# A nanobody against an Xre/MbcA/ParS-like antitoxin domain

The target is an antitoxin Xre/MbcA/ParS-like toxin-binding domain-containing protein from Rhodobacterales, with this sequence: MDDAERKIDEMTAELRARFENEFGDPAEMLAQPSLQPVLEALDPDYSELQKAAWLVAPCEDLDDEMPLRAVQKGEIDRVVLAAQQTRDITIG

The starting binder is a nanobody (VHH) of 115 residues: QVQLQESGGGLVQPGGSLRLSCAASGSILSLFAPGWYRQPPGKQREWVATILARILIFYADSVKGRFAISRDNAKNTVYLQMNDLKPEDTAVYYCNAVKNGVFSWGQGTQVTVSS

Predicted complex (target, then binder):
Amino acid sequence: MDDAERKIDEMTAELRARFENEFGDPAEMLAQPSLQPVLEALDPDYSELQKAAWLVAPCEDLDDEMPLRAVQKGEIDRVVLAAQQTRDITIG
Amino acid sequence: QVQLQESGGGLVQPGGSLRLSCAASGSILSLFAPGWYRQPPGKQREWVATILARILIFYADSVKGRFAISRDNAKNTVYLQMNDLKPEDTAVYYCNAVKNGVFSWGQGTQVTVSS
């Protein structure tokens, strides 16, 4: 196994632990109905933890607001547009 | 598989600064765990810094407070700002990231810190 693979696995476990301590179970967060349009817009290759982390990280396209907070304010369309930027649309 | 290309290496005196760049062939928002690794002469490659899932930044203990990893989404580029450089920072620096479960490495850029 590559040293990068091992190191990334270690950091991912730490991210999950920190996330769970502060926000609870990622799966429970992602199950909220208000978030579904945003989750559908995110890169489909994002893992569960990656989607949850995206929601709580300051987002440049949202003026450094957390996407989760913007959804709570009712700014769904704005957050969906930001989520679409995670997709790597490759035109051949 | 994303293509990664490092640049910005060079020869610098102790105490100096360099900024390394890692240009990605696609959006860096689609990448997982973009990060920097280095291989000192005659030693195994070692981890330096990583941005994980856009919210956590991790540094090796040997570079904390001296190096800063960042990104510019519009330029699809990840940076490593290296300050207060020391001879032990001499290495080939590599960029790495994961996309769709596939690890990609750049070709590396040489950093030499010598008086």

The site is largely helical. One target helix presents Ala4, Ile8, Met11, Thr12 and Leu15 among charged neighbors, and another contributes Gln50, Ala53 and Trp54. The surrounding loops carry acidic residues, including Asp43, Asp45, Asp61 and Asp88. Numbering runs sequentially along each chain and follows no antibody scheme.

All structures and binding outcomes here are computational predictions, and none has been measured. Each trial is compared with the parent, the best design up to that point.

## CDR3 and the tip of CDR2

The first trial, Lys99→Arg/Phe103→Arg in CDR3, is computed to be strongly unfavorable. In the parent, Lys99 forms a salt bridge with target Asp88, and Phe103 lies against target Ala4, Glu5 and Ile8. The variant cannot be placed reliably, so its contacts are unknown. A charge may be a poor replacement for the ring on that partly nonpolar surface, but either substitution could be responsible.

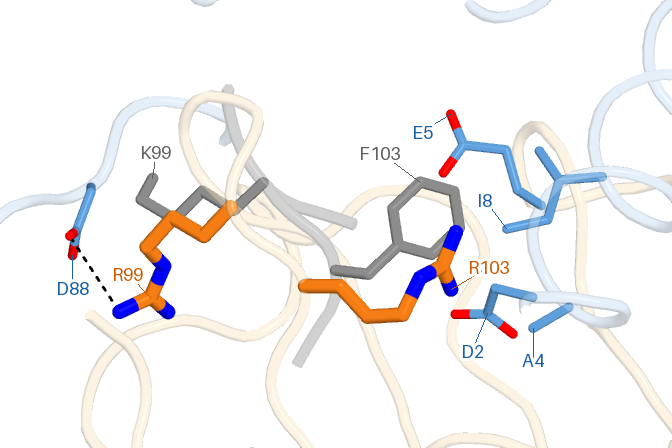
Lys99→Arg/Phe103→Arg near target Ala4, Glu5, Ile8 and Asp88, with old side chains in gray, new ones in orange and target residues in blue. Only one of the repeated predictions is pictured each time, with dashes for its possible hydrogen bonds; the text follows the consensus of the predictions, so the two can differ.

For Ile55→Val/Asn100→Asp, the predicted effect is negative. Binder Ile55, in CDR2, touches target Leu15, Ala53 and Ala57, whereas the shorter valine reaches only Ala57. In CDR3, a neutral amide resting on target Asp45 becomes a carboxylate of like charge. Lost packing and repulsion may both contribute, and the starting design remains the parent.

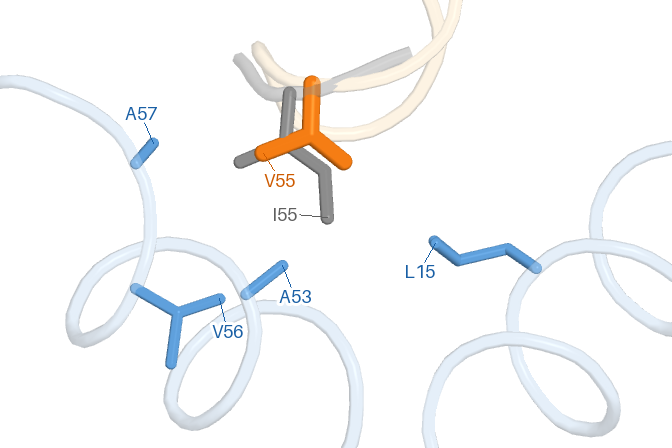
Ile55→Val beside target Leu15, Ala53, Val56 and Ala57.

## CDR1 between helices and loops

Phe32→Tyr, in CDR1, is computed to be favorable. The ring keeps its contacts with target Ile8 and Gln50, and the added hydroxyl forms a hydrogen bond with target Thr12. The gain probably comes from supplying a polar partner without giving up packing. This variant becomes the parent.

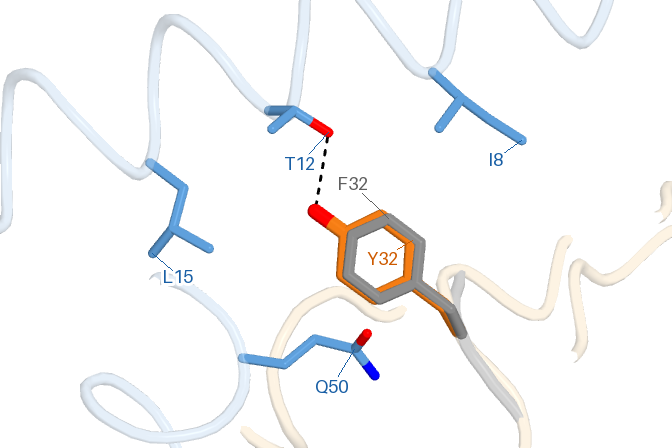
Phe32→Tyr among target Ile8, Thr12, Leu15 and Gln50.

Leu29→Arg/Pro34→Val has a large positive predicted effect. Like the leucine, binder Arg29 touches target Gln85 and bonds through its backbone to target Tyr46, but it also reaches target Asp61 to form a salt bridge. Binder residue 34 makes no lasting contact in either form, though removing proline could let the loop settle differently.

Nearby, the backbone of binder Leu31 gains a hydrogen bond to target Gln50, and binder Lys99 meets target Asp45. Target Ile8 exchanges its contacts with binder Tyr32 and Ala33 for one with Val98. The two substitutions cannot be credited separately, and both are carried forward.

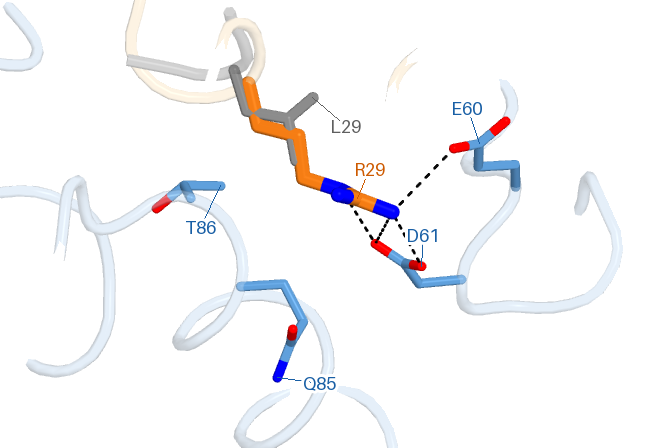
Leu29→Arg near target Glu60, Asp61, Gln85 and Thr86.

## CDR2 and the neighboring loops

With Phe58→Trp, the predicted effect is neutral. Binder Phe58 covers target Met11 and Glu14, and the larger indole extends to target Lys7 and Glu10. Neighboring contacts shift, with binder Trp47 leaving target Met11 and binder Leu56 moving onto it. Covering more of this charged flank appears to bring no net benefit, and the parent is retained.

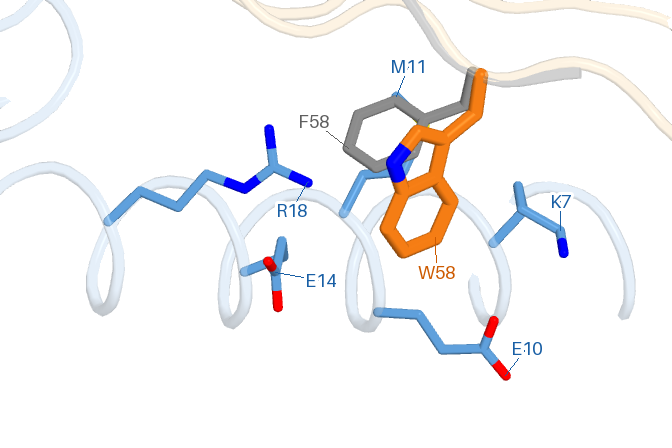
Phe58→Trp against target Lys7, Glu10, Met11, Glu14 and Arg18.

The trial of Leu31→Ser/Arg54→Tyr is computed to be highly unfavorable. Binder Arg54 rests on target Trp54 and donates hydrogen bonds to the backbone of target Ala57 and Pro58. Tyrosine gives these up and bonds to target Tyr46 instead. In CDR1, Ser31 only grazes target Gln50, without the backbone hydrogen bond that Leu31 makes. Serine has the same backbone atoms, so this loss suggests that the loop has shifted.

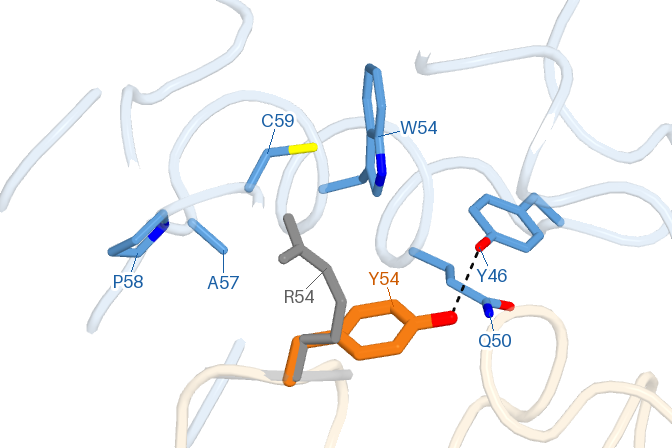
Arg54→Tyr with target Tyr46, Gln50, Trp54, Ala57 and Pro58.

A large negative effect is predicted for Tyr32→Phe/Leu52→Tyr. Binder Phe32 loses the hydrogen bond to target Thr12. Binder Tyr52 bonds to that threonine instead, and adds target Ile8 to the leucine's contacts with Met11 and Leu15. However, binder Ser30 leaves target Asp88, and binder Leu31 loses its bond to target Gln50. A bulky ring in CDR2 may displace CDR1, although the reversal at position 32 could explain part of the result.

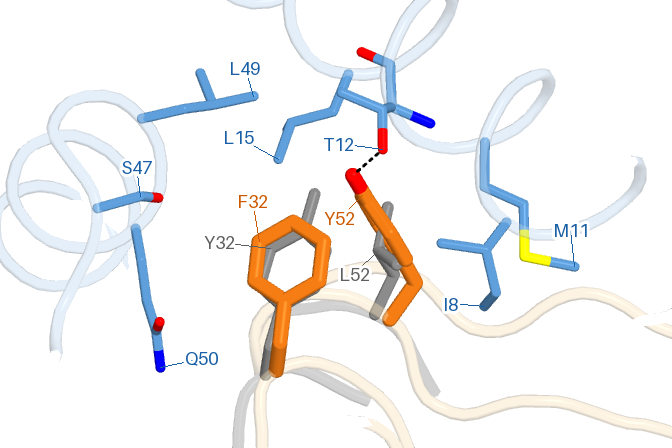
Tyr32→Phe/Leu52→Tyr around target Ile8, Met11, Thr12, Leu15 and Gln50.

Tyr32→Asn/Ile55→Leu/Lys99→Asn is computed to be very unfavorable. Binder Asn32 still touches target Gln50 but makes no bond to Thr12, and binder Leu55 keeps target Ala57 while losing Ala53. In this parent, Lys99 forms salt bridges with target Asp43, Asp45 and Asp88, whereas the short, neutral asparagine holds no stable contact. Leaving that acidic cluster without a cation is a plausible cost, though all three positions lose something.

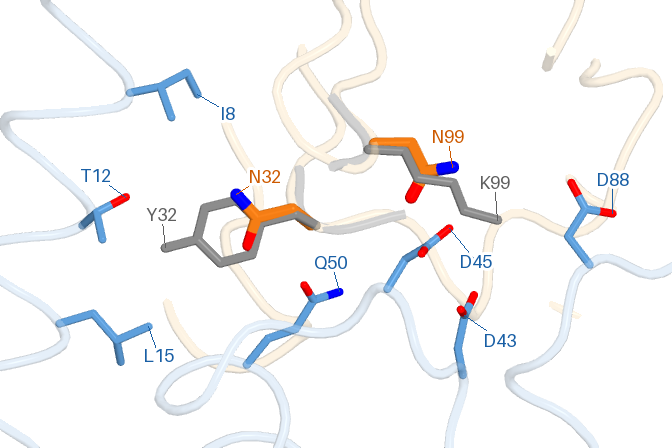
Tyr32→Asn/Lys99→Asn near target Thr12, Gln50, Asp43, Asp45 and Asp88.

## The target's C-terminal segment and nonpolar patches

The predicted effect of Ser30→Met, in CDR1, is strongly negative. Methionine keeps the serine's contact with target Asp88 and adds Thr86, but its neighbors suffer. Binder Arg29 loses its backbone bond to target Tyr46 and its contact with Gln85, while binder Leu31 loses its bond to target Gln50. This single substitution suggests that a larger side chain here pushes the loop out of register.

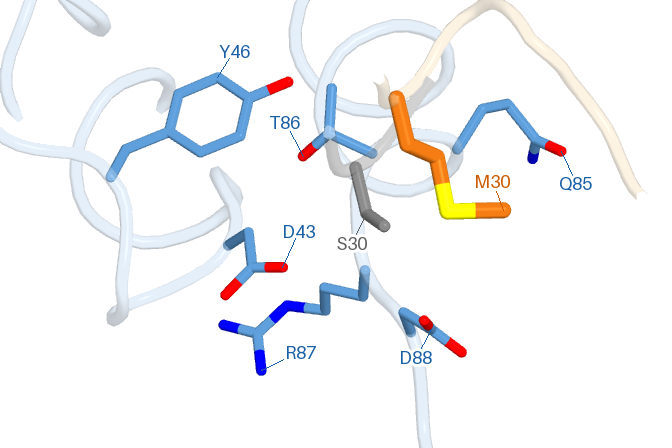
Ser30→Met beside target Tyr46, Gln85, Thr86 and Asp88.

Ile55→Met/Phe58→Glu/Asn100→Gly is computed to be favorable. Where the parent's Ile55 touches target Ala53 and Ala57, the longer, flexible methionine fits against Leu15, Ala53 and Val56. Binder Glu58 retains contact with target Met11 but brings a like charge near target Glu14, and binder Gly100 scarcely meets target Asp45.

Elsewhere, binder Ser30 gains a backbone-to-backbone hydrogen bond with target Thr86, and framework Arg45 forms a salt bridge with target Asp3. Better nonpolar packing is one possible explanation, but no substitution is isolated. All three enter the new parent.

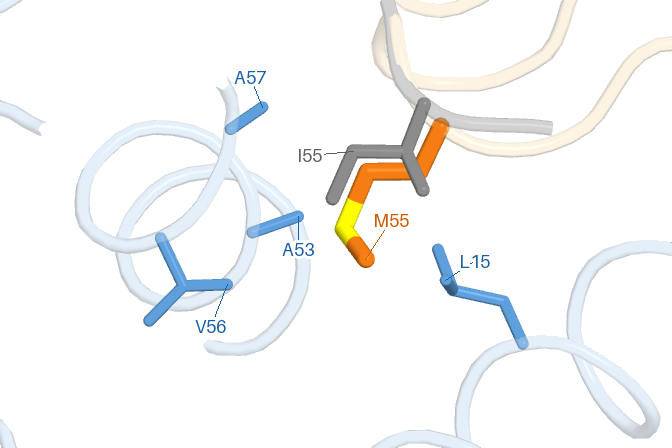
Ile55→Met among target Leu15, Ala53, Val56 and Ala57.

## Position 103 and the rest of the paratope

Gly26→Ile/Ala33→Val/Phe103→Trp has a negative predicted effect. Binder Ile26 packs against target Asp88 and Ile89, and binder Val33 against target Ile8, where the smaller originals hardly touch. Binder Trp103 covers the same residues as phenylalanine. The start of CDR1 gains backbone pairing with target Ile89 and Ile91, but the binder's Ser27 and Ser30 lose their bonds to target Asp88 and Thr86, and its Arg45 leaves target Asp3. The new arrangement apparently fails to repay these losses.

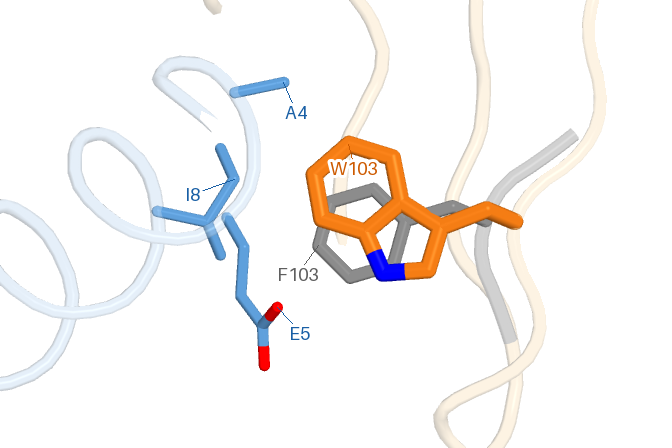
Phe103→Trp over target Ala4, Glu5 and Ile8.

Taken alone, Phe103→Ile is computed to make no appreciable difference. Isoleucine stays on target Ala4 and Glu5 but does not reach Ile8. An aromatic ring therefore seems dispensable if a sizable nonpolar group remains. The parent keeps its phenylalanine.

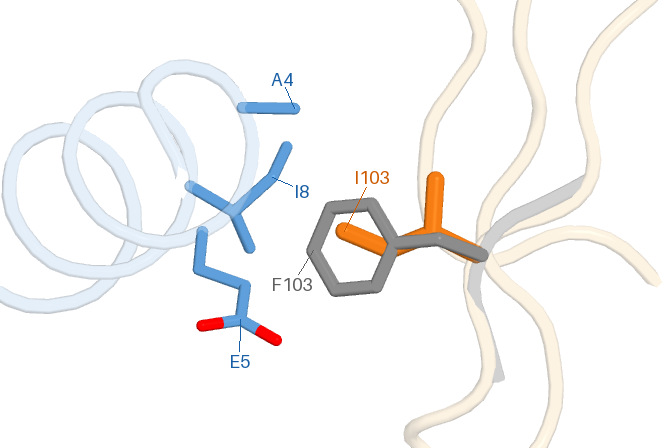
Phe103→Ile facing target Ala4, Glu5 and Ile8.

For Ser30→Asp/Leu56→Phe/Phe103→Tyr, the predicted effect is negative and large. Binder Asp30 lacks the serine's backbone bond to target Thr86 and places a negative charge near target Asp43. Its neighbors also loosen, with Arg29 leaving target Gln85 and Thr86, and Leu31 losing its bond to target Gln50. Binder Phe56 and Tyr103 touch the same residues as their predecessors. Suspicion thus falls on position 30, although the rings are not tested separately.

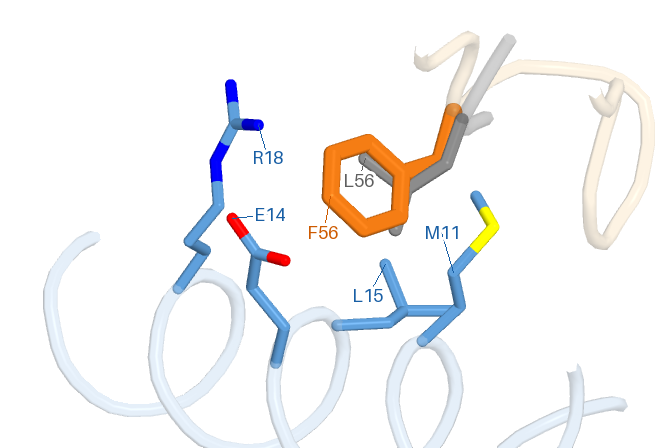
Leu56→Phe against target Met11, Glu14, Leu15 and Arg18.

The combination Arg29→Thr/Tyr32→Phe/Phe103→Thr is computed to be strongly unfavorable. Binder Thr29 keeps the backbone bond to target Tyr46 and gains one to the backbone of Gln85, but it cannot form the salt bridge with Asp61. Binder Phe32 touches target Thr12 without bonding to it, and the small Thr103 has no persistent contact with the target helix. Charge pairing, hydrogen bonding and packing are lost together, so their shares are uncertain.

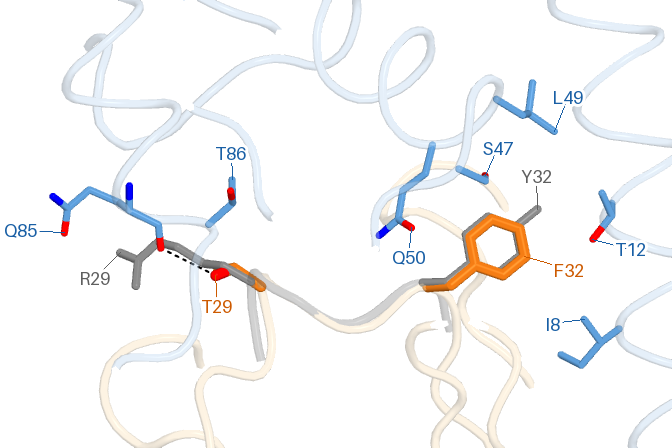
Arg29→Thr/Tyr32→Phe near target Ile8, Thr12, Gln50, Gln85 and Thr86.

## Side-chain size and charge across the CDRs

Ser30→Thr/Leu52→Tyr/Lys99→His has a strongly negative predicted effect. In the parent, Ser30 pairs with the backbone of target Thr86, Leu52 sits on target Ile8, Met11 and Leu15, and Lys99 serves the acidic cluster. No dependable binding geometry emerges for the variant, so contacts cannot explain the result. On chemical grounds, threonine and tyrosine add bulk, while histidine is shorter than lysine and mostly uncharged at neutral pH.

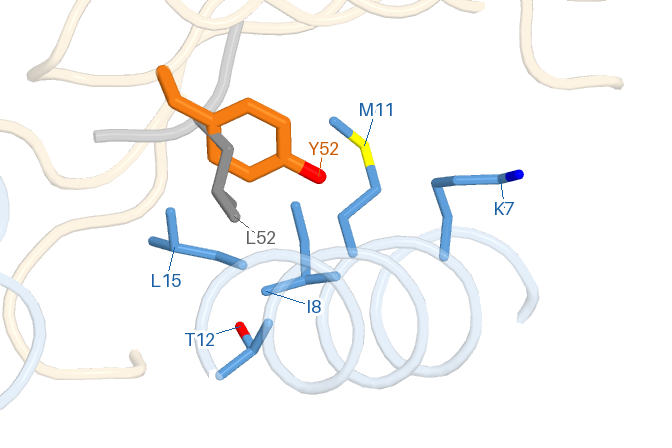
Leu52→Tyr, laid onto the parent's pose, with target Lys7, Ile8, Met11, Thr12 and Leu15.

Arg29→Lys/Glu58→Ser is computed to be essentially neutral. Binder Lys29 preserves the salt bridge with target Asp61 and the backbone bond to Tyr46, though it no longer touches Thr86. Binder Ser58 stays on target Met11 and removes the like charge beside Glu14. Unless the effects cancel, either long cation serves at position 29, and position 58 is permissive. The parent is unchanged.

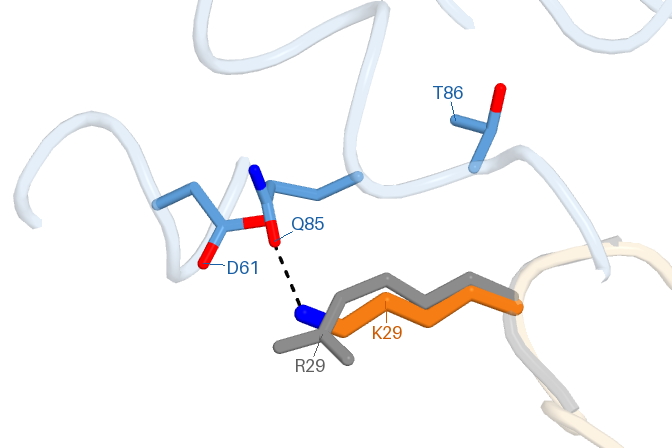
Arg29→Lys near target Asp61, Gln85 and Thr86.

With Ser27→Glu/Leu52→Phe/Gly100→Arg, the predicted effect is sharply negative. Binder Arg100 gains a salt bridge with target Asp45, and binder Phe52 adds target Thr12 to the leucine's contacts. However, binder Glu27 lies against target Arg87 and Asp88 without the serine's backbone bond to Asp88, and binder Ser30 loses its pairing with target Thr86. Disturbance of CDR1 may again outweigh the added contacts, although which substitution causes it is unresolved.

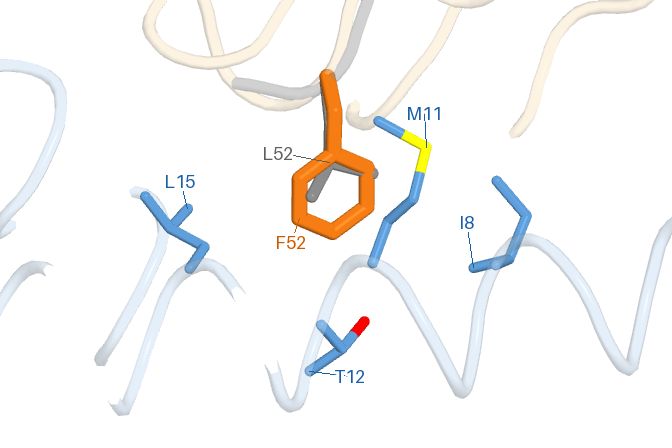
Leu52→Phe among target Ile8, Met11, Thr12 and Leu15.

## What the target wants from a binder

The best design carries Leu29→Arg/Phe32→Tyr/Pro34→Val/Ile55→Met/Phe58→Glu/Asn100→Gly. Its interface is modeled with confidence, and its predicted improvement over the start is large.

Its sequence is: QVQLQESGGGLVQPGGSLRLSCAASGSIRSLYAVGWYRQPPGKQREWVATILARMLIEYADSVKGRFAISRDNAKNTVYLQMNDLKPEDTAVYYCNAVKGGVFSWGQGTQVTVSS

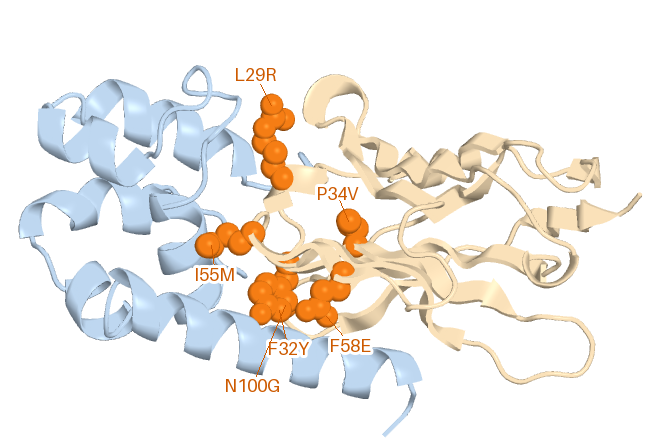
The whole final complex, with the target in pale blue, the binder in pale orange and side chains that differ from the start as orange spheres.

The predictions favor a CDR1 whose backbone bonds to target Tyr46, Gln50, Thr86 and Asp88. Within that loop they favor a long cation at position 29 for target Asp61, a small serine at 30, and tyrosine at 32 for target Thr12. The preferences at 30 and 32 rest on single substitutions, while most others are inferred from combinations.

In CDR2, the favored pattern is leucine at 52 and methionine at 55 on the nonpolar surface around target Leu15, with arginine at 54 bonding to the target backbone. Position 58 appears tolerant. In CDR3, the models favor lysine at 99 for the acidic cluster and a nonpolar side chain such as phenylalanine or isoleucine at 103.

The predictions argue against enlarging binder position 30 and, less directly, against aromatic rings at 52, replacing Lys99, or placing carboxylates beside target Asp43 and Asp45. Added contact is not enough on this surface, particularly when it comes at the expense of the backbone hydrogen bonds of CDR1.